# Designing an antibody Fv against a plant L-dopachrome isomerase

How can an antibody grip a surface that mixes charged side chains, exposed backbone and small nonpolar patches? Polar groups need partners to replace the water they lose on binding, while nonpolar groups need a close fit. This site on a land-plant L-dopachrome isomerase poses both problems.

Target sequence: MPTLNLYTNVPVDTVVASDILKDATKAVAKIIGKPESYVMILLNGSVPIAFAGTEAPAAYGELISIGGLGPSVNGKLSSTIAEILETKLSIDCSRFYIKFYDVQRSFFGFNGSTF

Starting Fv: VH: QVQLVQSGAEVKKPGASVKVSCKASGYTFTKYEISWVRQAPGQGLEWMGVISTKSSPTYAQKLQGRVTMTTDTSTSTAYMELRSLRSDDTAVYYCARMDKLLLPVWGQGTTVTVSS VL: DIQMTQSPSSLSASVGDRVTITCRASEDISDELSWYQQKPGKAPKLLIYAADNLETGVPSRFSGSGSGTDFTLTISSLQPEDFATYYCQQDYHYITFGQGTKLEIK

Predicted starting complex, target first:
């Protein structure tokens, strides 16, 4: 159920994308404390983004989870995902926003019903 | 009817390994995870980890490095192997089918005794 | 790790009594709390999930309440088959169980 949706204006080839998806899956599962089998990562490259009035490399993320979030965990998630994006896509962490959503089981669908 | 049937009791010496099996029936094995939980004599429940057929297992931090969980989809069977056994590993080991992080269905338990 | 502390560790009660067992989380776990019943020599049985939802087939004399850090399991009128050990479990961050509450016949 941890779902990370990433958008960037940087083009992302399939090899780099696969690398990011693998690294993000392991990091999100470990930091949030949920099985990898419940983690989903979406990566959207070449999306038009302006940040601070410029189109220099940037990213936006949303992370939705049923629990496992809080101030300390969210800080670790923010820094770790920023590091993945900087290492793999050369996106400066000062040009990355991420929003965290802690949701209830009844507001999250899976396997033909809710959690 | 969902059922989990575990392998029989084991007696082991310290330093050995044990591998417990858990055969599932009555559902699509690849759709649900198997969790492992142990219970030392007279003690509470301790979660050990979880495995699916589609991703890497997740282990409890305390057991990281000593435990391996695997599955065999052709036989609908999950396995838990605990290495470098110590006397405080003496417990009943349960498998349970995880459903949305809940444990609604449990195996009968496997007693593992570790003694010198 | 999120620690789960149950109270009392044990209690004695008579058939027909109303029984309350509590569980406290070391941090806010929202409603991500379940209750299990275990009889000697048997595997645990899921009773309550998401703090207050009865699992299918569980008698209506069982109820759960709470959110955040404090949770309660209530048995409105104790039956002979209800003498067991009860465990709470959180799944907010990994999985941990409370230490158990043993309910004995008086």
């Amino acid at each position: 159920m941890p779902t990370l949706n990433l958008y960037t204006n940087v083009p992302v080839d399939t090899v780099v994308a696969s690398d990011i998806l693998k690294d993000a899956t392991k990091a999100v599962a470990k930091i949030i404390g949920k099985p990898e089998s419940y983690v989903m990562i979406l990566l959207n490259g070449s999306v038009p983004i302006a940040f601070a009035g410029t189109e220099a490399p940037a990213a936006y993320g949303e992370l939705i989870s049923i629990g496992g979030l809080g101030p300390s965990v969210n800080g670790k998630l923010s820094s770790t995902i920023a590091e993945i994006l900087e290492t793999k896509l050369s996106i400066d962490c000062s040009r990355f926003y991420i929003k965290f959503y802690d949701v209830q089981r009844s507001f999250f669908g899976f396997n033909g019903s809710t959690f | 009817q969902v059922q989990l049937v575990q392998s029989g009791a084991e007696v082991k010496k310290p330093g050995a390994s044990v591998k417990v099996s858990c055969k599932a029936s009555g559902y699509t094995f690849t759709k649900y995870e198997i969790s492992w939980v142990r219970q030392a004599p007279g003690q509470g429940l301790e979660w050990m980890g979880v495995i699916s057929t589609k991703s890497s297992p997740t282990y409890a931090q305390k057991l990281q490095g000593r435990v391996t969980m695997t599955t065999d989809t052709s036989t609908s069977t999950a396995y838990m192997e605990l290495r470098s056994l110590r006397s405080d590993d003496t417990a009943v080991y349960y498998c349970a089918r995880m459903d949305k992080l809940l444990l609604p269905v449990w195996g009968q338990g496997t007693t593992v005794t570790v003694s010198s | 790790d999120i620690q789960m502390t149950q109270s009392p560790s044990s209690l004695s009660a008579s058939v027909g009594d109303r029984v309350t067992i509590t569980c406290r989380a070391s941090e806010d776990i929202s409603d991500e709390l379940s209750w299990y019943q275990q009889k000697p020599g048997k595997a645990p049985k899921l009773l309550i999930y998401a703090a207050d939802n009865l699992e299918t087939g569980v008698p209506s004399r069982f109820s759960g309440s709470g959110s955040g850090t404090d949770f309660t399991l209530t048995i409105s009128s104790l039956q002979p088959e209800d003498f067991a050990t009860y465990y709470c479990q959180q799944d907010y961050h990994y999985i941990t169980f409370g230490q158990g509450t043993k309910l004995e016949i008086k």

Every structure and outcome here is a computed prediction, not a laboratory measurement. Binder residues are marked VH or VL and numbered sequentially along each chain, not by an antibody scheme. Each step makes one replacement in the reference, the best design so far, and is compared with it.

## Step 1: VH position 101

With L to G at position 101 in CDR-H3, is predicted binding stronger or weaker?

Result: Much weaker. VH L101 packs against target M1, K34, P35 and Y38, whereas the glycine variant cannot be placed confidently on the target. Removing the side chain probably empties a central nonpolar contact and may loosen the loop. Leucine stays.

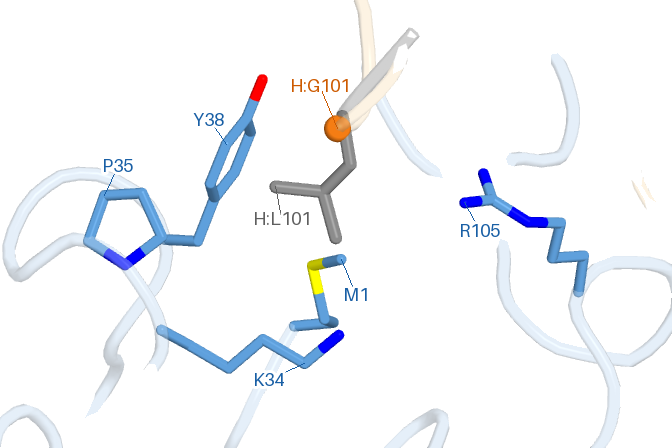
L to G at VH position 101 near target M1, K34, P35 and Y38, with the old side chain gray, the new one orange and target residues blue. Each close-up shows one of several predicted models, with close polar atoms joined by dashes; the discussion ignores those that don't recur across predictions.

## Step 2: VL position 95

Does I to W at position 95 in CDR-L3 tend to improve or spoil binding?

Result: It improves predicted binding greatly. Isoleucine makes no consistent contact, but tryptophan packs against target P35, and VH L102 now rests against target R105. The broad indole probably suits the nonpolar proline ring, which the smaller side chain fails to reach. This design becomes the reference.

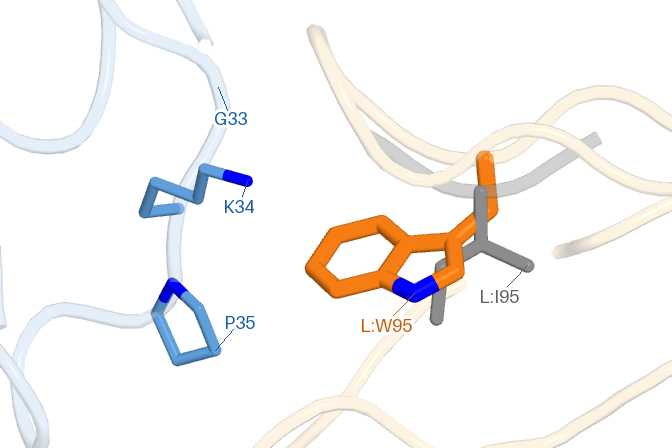
I to W at VL position 95, with target G33, K34 and P35.

## Step 3: VH position 52

How does S to A at position 52 in CDR-H2 look for binding?

Result: Unremarkable, with predicted binding about the same. Either residue only grazes target S37. Nearby, VH S55 loses its packing on target E36 and its hydrogen bond to the target S37 backbone, which suggests that these contacts contribute little. The reference stands.

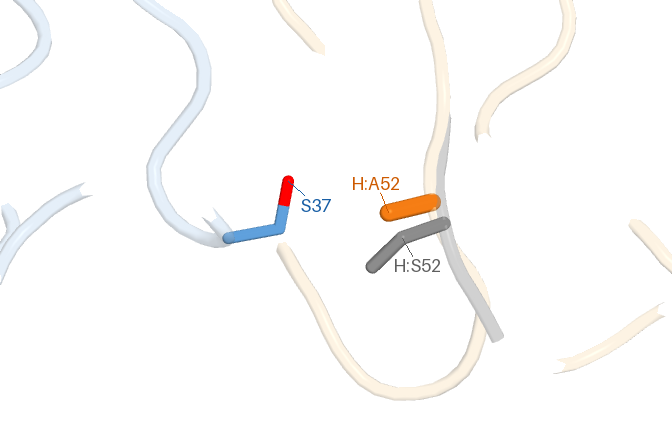
S to A at VH position 52, with target S37.

## Step 4: VH position 102

Is binding preserved, improved or reduced following L to I at position 102 in CDR-H3?

Result: Preserved, in the prediction. Both isomers pack against target R105, so moving the branch point seems to matter little. Leucine is retained.

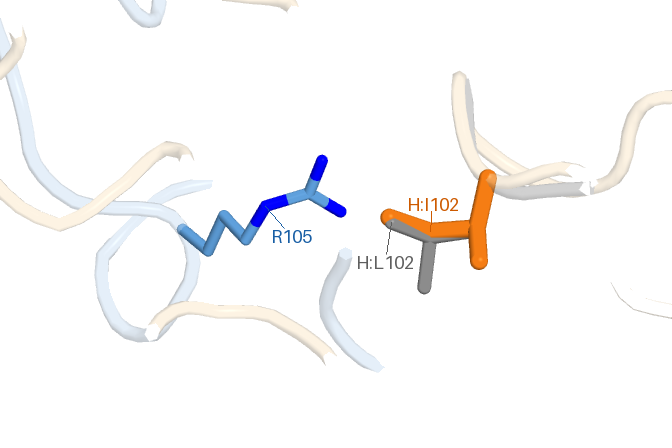
L to I at VH position 102, with target R105.

## Step 5: VH position 31

How does K to R at position 31 in CDR-H1 alter the interaction?

Result: It leaves the modelled interaction essentially unaltered. The positive charge is conserved, and neither side chain keeps a lasting contact with the target. Lysine stays.

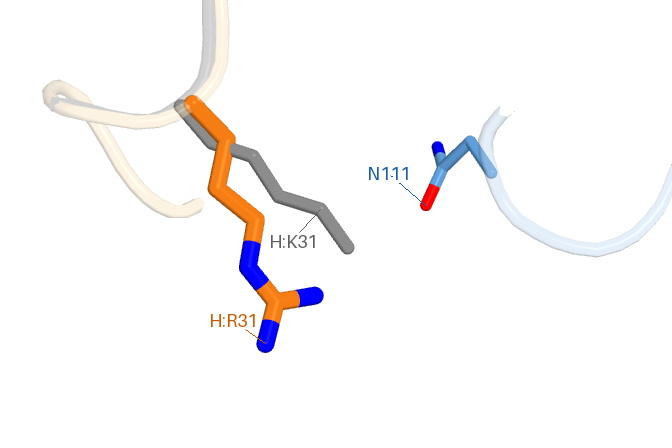
K to R at VH position 31, with target N111.

## Step 6: VL position 92

Is Y to W at position 92 in CDR-L3 worth making?

Result: Not for binding; little change is expected. Tyrosine packs on target G67, G68, L69 and D102, and its backbone hydrogen-bonds to target K34 and G68. Tryptophan keeps all of this but loses the side-chain hydrogen bonds to target D102 and the L69 backbone. Those bonds appear dispensable when a large ring remains. The reference keeps tyrosine.

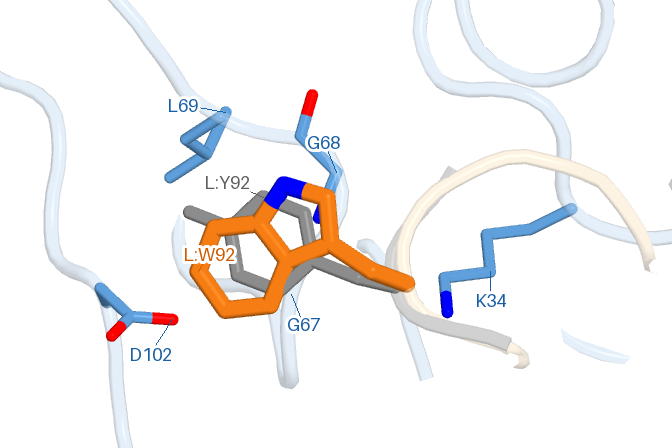
Y to W at VL position 92, with target K34, G67, G68, L69 and D102.

## Step 7: VL position 92

Which word fits predicted binding after Y to F at position 92: stronger or weaker?

Result: Neither; it is about equal. Without the hydroxyl, contact with target L69 and D102 disappears, and VL E32 stops packing on target R105. The ring still lies on target G67 and G68, and the backbone bonds to target K34 and G68 survive, which seems to be enough. Tyrosine stays.

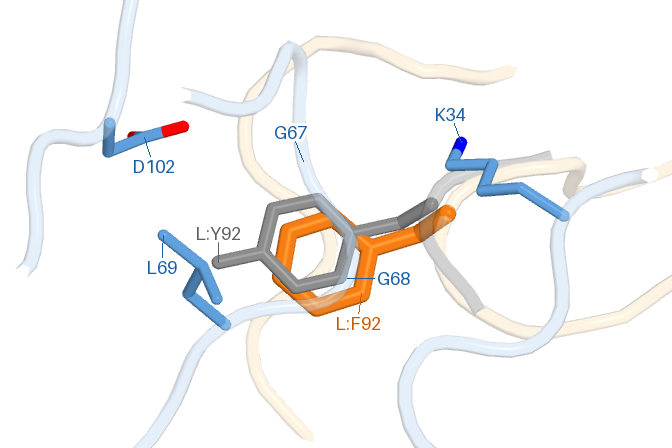
Y to F at VL position 92, with target K34, G67, G68, L69 and D102.

## Step 8: VH position 102

Is L to A at position 102 likely to improve or spoil binding?

Result: It is predicted to spoil it. Alanine loses leucine's packing on target R105, and VH E33 loses its hydrogen bond to target Y38. New packing by VL A50 on target R105 and VL W95 on target K34 does not compensate. A lone methyl group may support this part of the interface too poorly. Leucine stays.

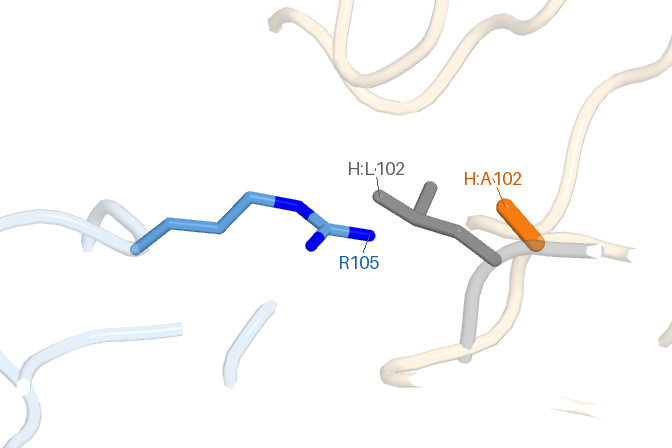
L to A at VH position 102, with target R105.

## Step 9: VL position 31

What is the outlook for D to E at position 31 in CDR-L1?

Result: Promising: predicted binding improves. Aspartate hardly reaches target Q104, while glutamate packs against it and forms a hydrogen bond. The charge is the same, so the gain probably comes from the extra methylene bringing the carboxylate within range. This design becomes the reference.

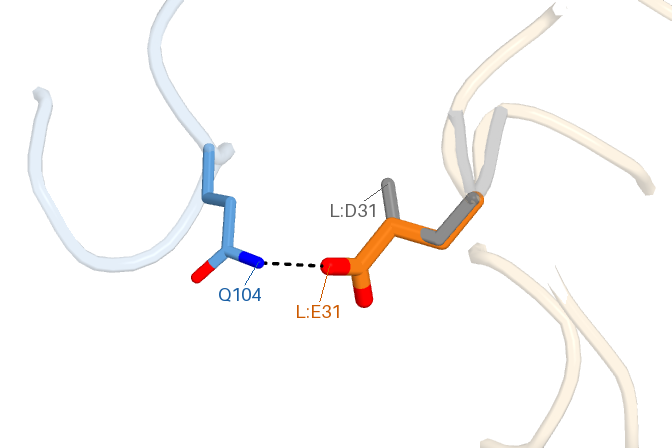
D to E at VL position 31, with target Q104.

## Step 10: VH position 102

Does L to P at position 102 preserve, improve or reduce binding?

Result: Predicted binding is preserved. Proline only brushes target R105, but new packing appears: VH S55 on target S37, VH M98 on target P35 and VL W95 on target K34. These contacts, or proline's rigidity, may offset the loss. Reduced contact with target R105 therefore seems insufficient to explain the alanine result. Leucine is retained.

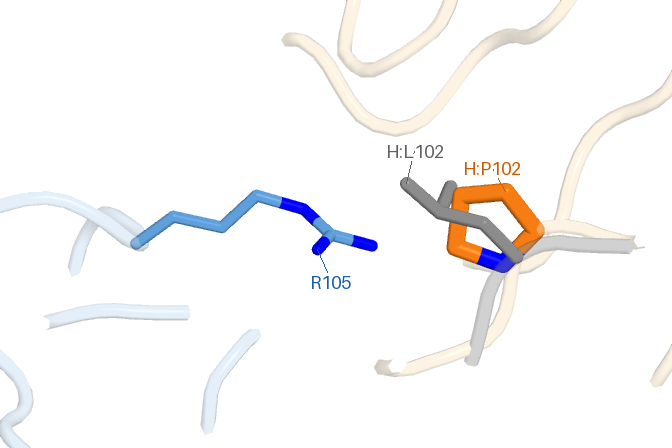
L to P at VH position 102, with target R105.

## Step 11: VH position 102

With VL E31 now present, how does L to I at position 102 affect the interaction?

Result: The computed interaction is again about the same. Isoleucine takes over leucine's packing on target R105, as in step 4. The reference stands.

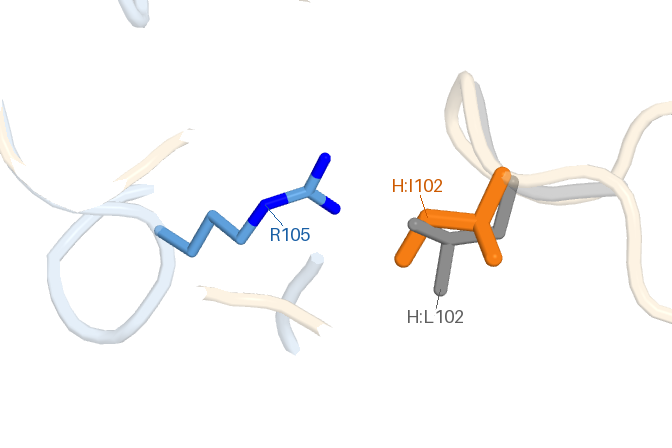
L to I at VH position 102, with target R105.

## Step 12: VL position 92

Would Y to H at position 92 be worthwhile?

Result: Probably not; binding is predicted to fall sharply. Histidine still packs on target G67 and G68 and hydrogen-bonds to the G68 backbone. However, contact with target L69 and D102 goes, as does the backbone bond to target K34. VL E32 also loses its packing and salt bridge with target R105.

Phenylalanine and tryptophan both preserve the target K34 bond and the salt bridge. The smaller, more polar imidazole may therefore seat the loop differently and disturb its neighbours. Tyrosine stays.

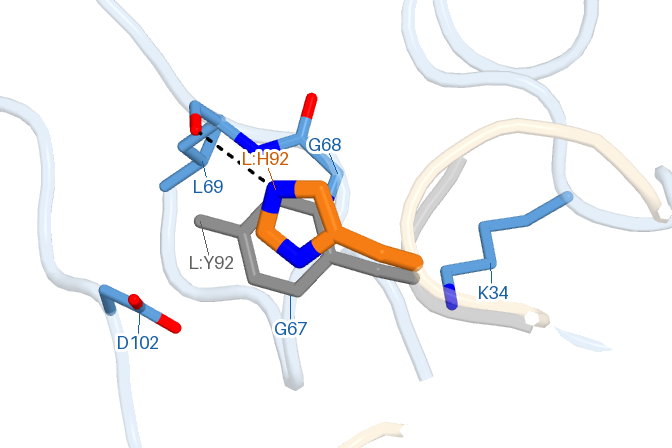
Y to H at VL position 92, with target K34, G67, G68, L69 and D102.

## Step 13: VL position 32

Does E to Q at position 32 in CDR-L1 make predicted binding stronger or weaker?

Result: Neither; it is about equal. Glutamine gives up the salt bridge and packing with target R105, keeps packing on target I66, and hydrogen-bonds to the backbone of target I66 and G67. VH L101 also loses its packing on target P35. Unlike a carboxylate, an amide can donate hydrogen bonds, and the new bonds may balance the losses. Glutamate stays.

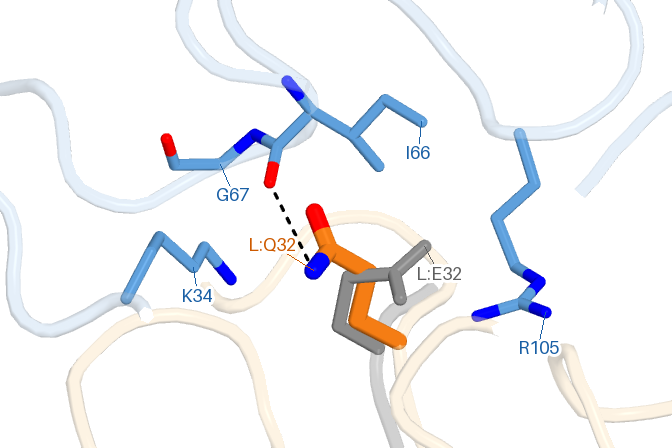
E to Q at VL position 32, with target I66, G67 and R105.

## Step 14: VH position 58

Should T to L at position 58 in CDR-H2 help or harm binding?

Result: It is predicted to help. Threonine only skims target K34 and P35, whereas leucine packs on target G33 and K34. A longer nonpolar side chain probably fits well over the exposed glycine and the hydrocarbon part of the lysine. This design becomes the reference.

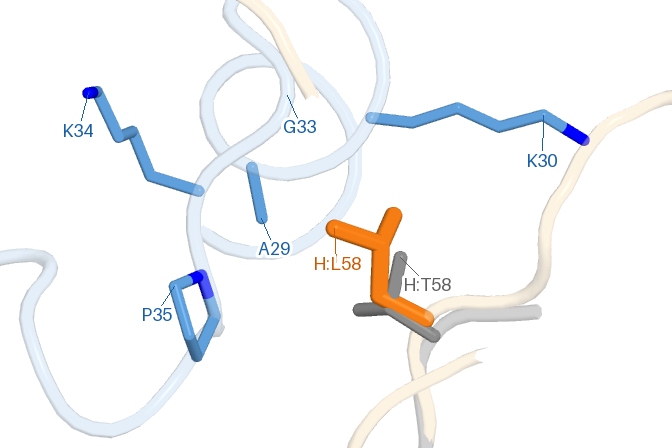
T to L at VH position 58, with target G33, K34 and P35.

## Step 15: VH position 55

How does binding look with S to G at position 55 in CDR-H2?

Result: Much the same in the prediction. Serine's packing on target E36 fades to a light touch, and VH L101 loses its packing on target P35. VL H93 switches its hydrogen bond from the backbone of target I32 to that of I31 and gains packing on target G68. As in step 3, the target E36 contact seems expendable. Serine stays.

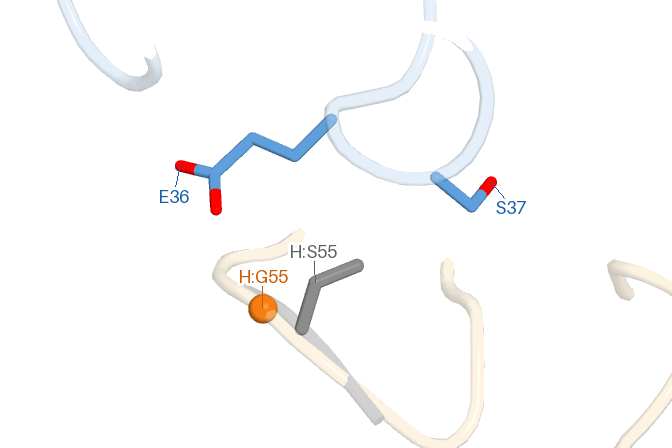
S to G at VH position 55, with target E36 and S37.

## Step 16: VH position 99

After D to N at position 99 in CDR-H3, is binding preserved, improved or reduced?

Result: It is expected to be preserved. Both residues make only marginal contact with target Y38, so the negative charge seems to matter little here. Aspartate is retained.

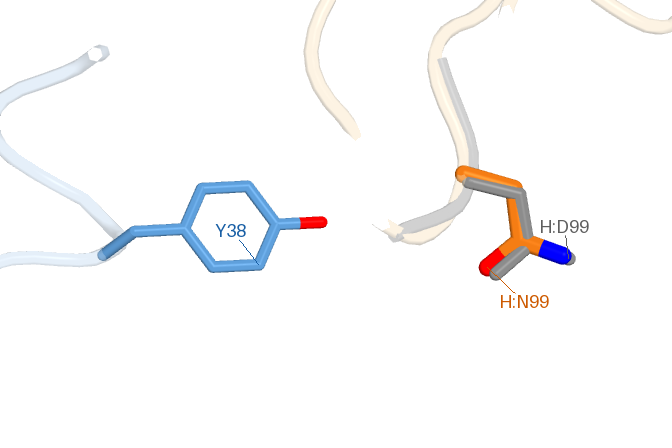
D to N at VH position 99, with target Y38.

## Step 17: VL position 94

What does Y to F at position 94 in CDR-L3 do to the interaction?

Result: It leaves predicted binding about level. The hydroxyl's bond to the target K30 backbone disappears, but packing and backbone pairing with target G33 remain. VL H93 gains a hydrogen bond to the target I31 backbone and packing on target G68 and V73. The hydroxyl may be minor, or these gains may cover its loss. Tyrosine stays.

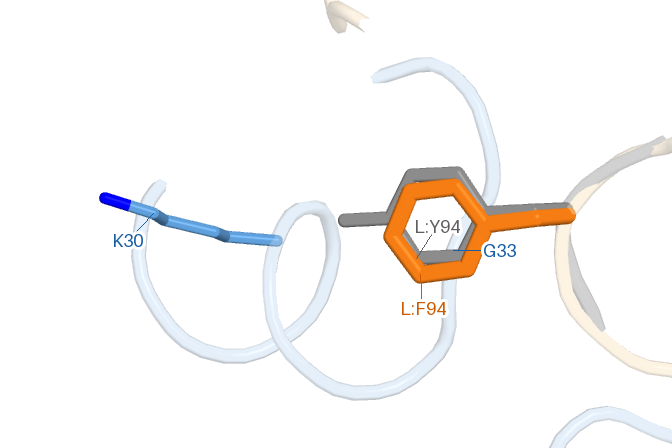
Y to F at VL position 94, with target K30 and G33.

## The resulting design

The best design is the reference from step 14. It carries I to W at VL position 95, D to E at VL position 31 and T to L at VH position 58. Its modelled interface is confident, and its predicted binding is far better than that of the starting Fv.

Final Fv: VH: QVQLVQSGAEVKKPGASVKVSCKASGYTFTKYEISWVRQAPGQGLEWMGVISTKSSPLYAQKLQGRVTMTTDTSTSTAYMELRSLRSDDTAVYYCARMDKLLLPVWGQGTTVTVSS VL: DIQMTQSPSSLSASVGDRVTITCRASEDISEELSWYQQKPGKAPKLLIYAADNLETGVPSRFSGSGSGTDFTLTISSLQPEDFATYYCQQDYHYWTFGQGTKLEIK

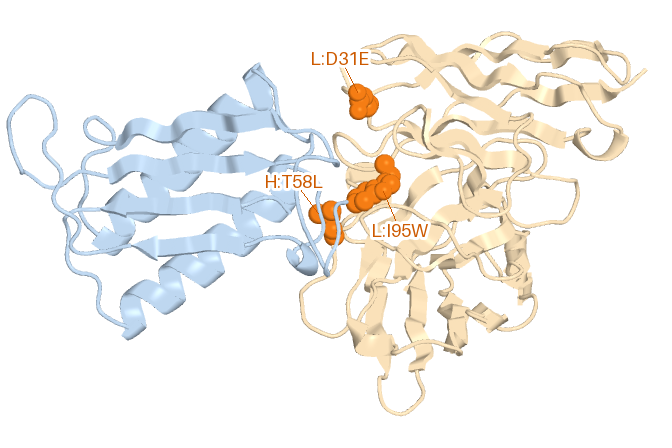
The whole final complex, with the target pale blue, the binder pale orange and side chains that differ from the start as orange spheres.

## What this target wants from a binder

The predictions favor substantial nonpolar side chains around target G33, K34 and P35: leucine at VH 101, tryptophan at VL 95 and leucine at VH 58. They also favor glutamate at VL 31, long enough to reach target Q104. Each gain comes from extending a side chain that made little or no contact.

VL 92 does best with a large aromatic ring over target G67 and G68, whether tyrosine, phenylalanine or tryptophan. VH 102 accepts leucine, isoleucine or proline, and VL 32 accepts glutamate or glutamine. VH E33 at target S37 and Y38, VH K100 at target F110 and F115, and VL D91 at target R105 also carry the modelled interface, although no replacement tests them.

The replacements tried at VH 31, 52, 55 and 99 and at VL 94 make little predicted difference. The predictions argue against alanine at VH 102, and most strongly against glycine at VH 101 and histidine at VL 92.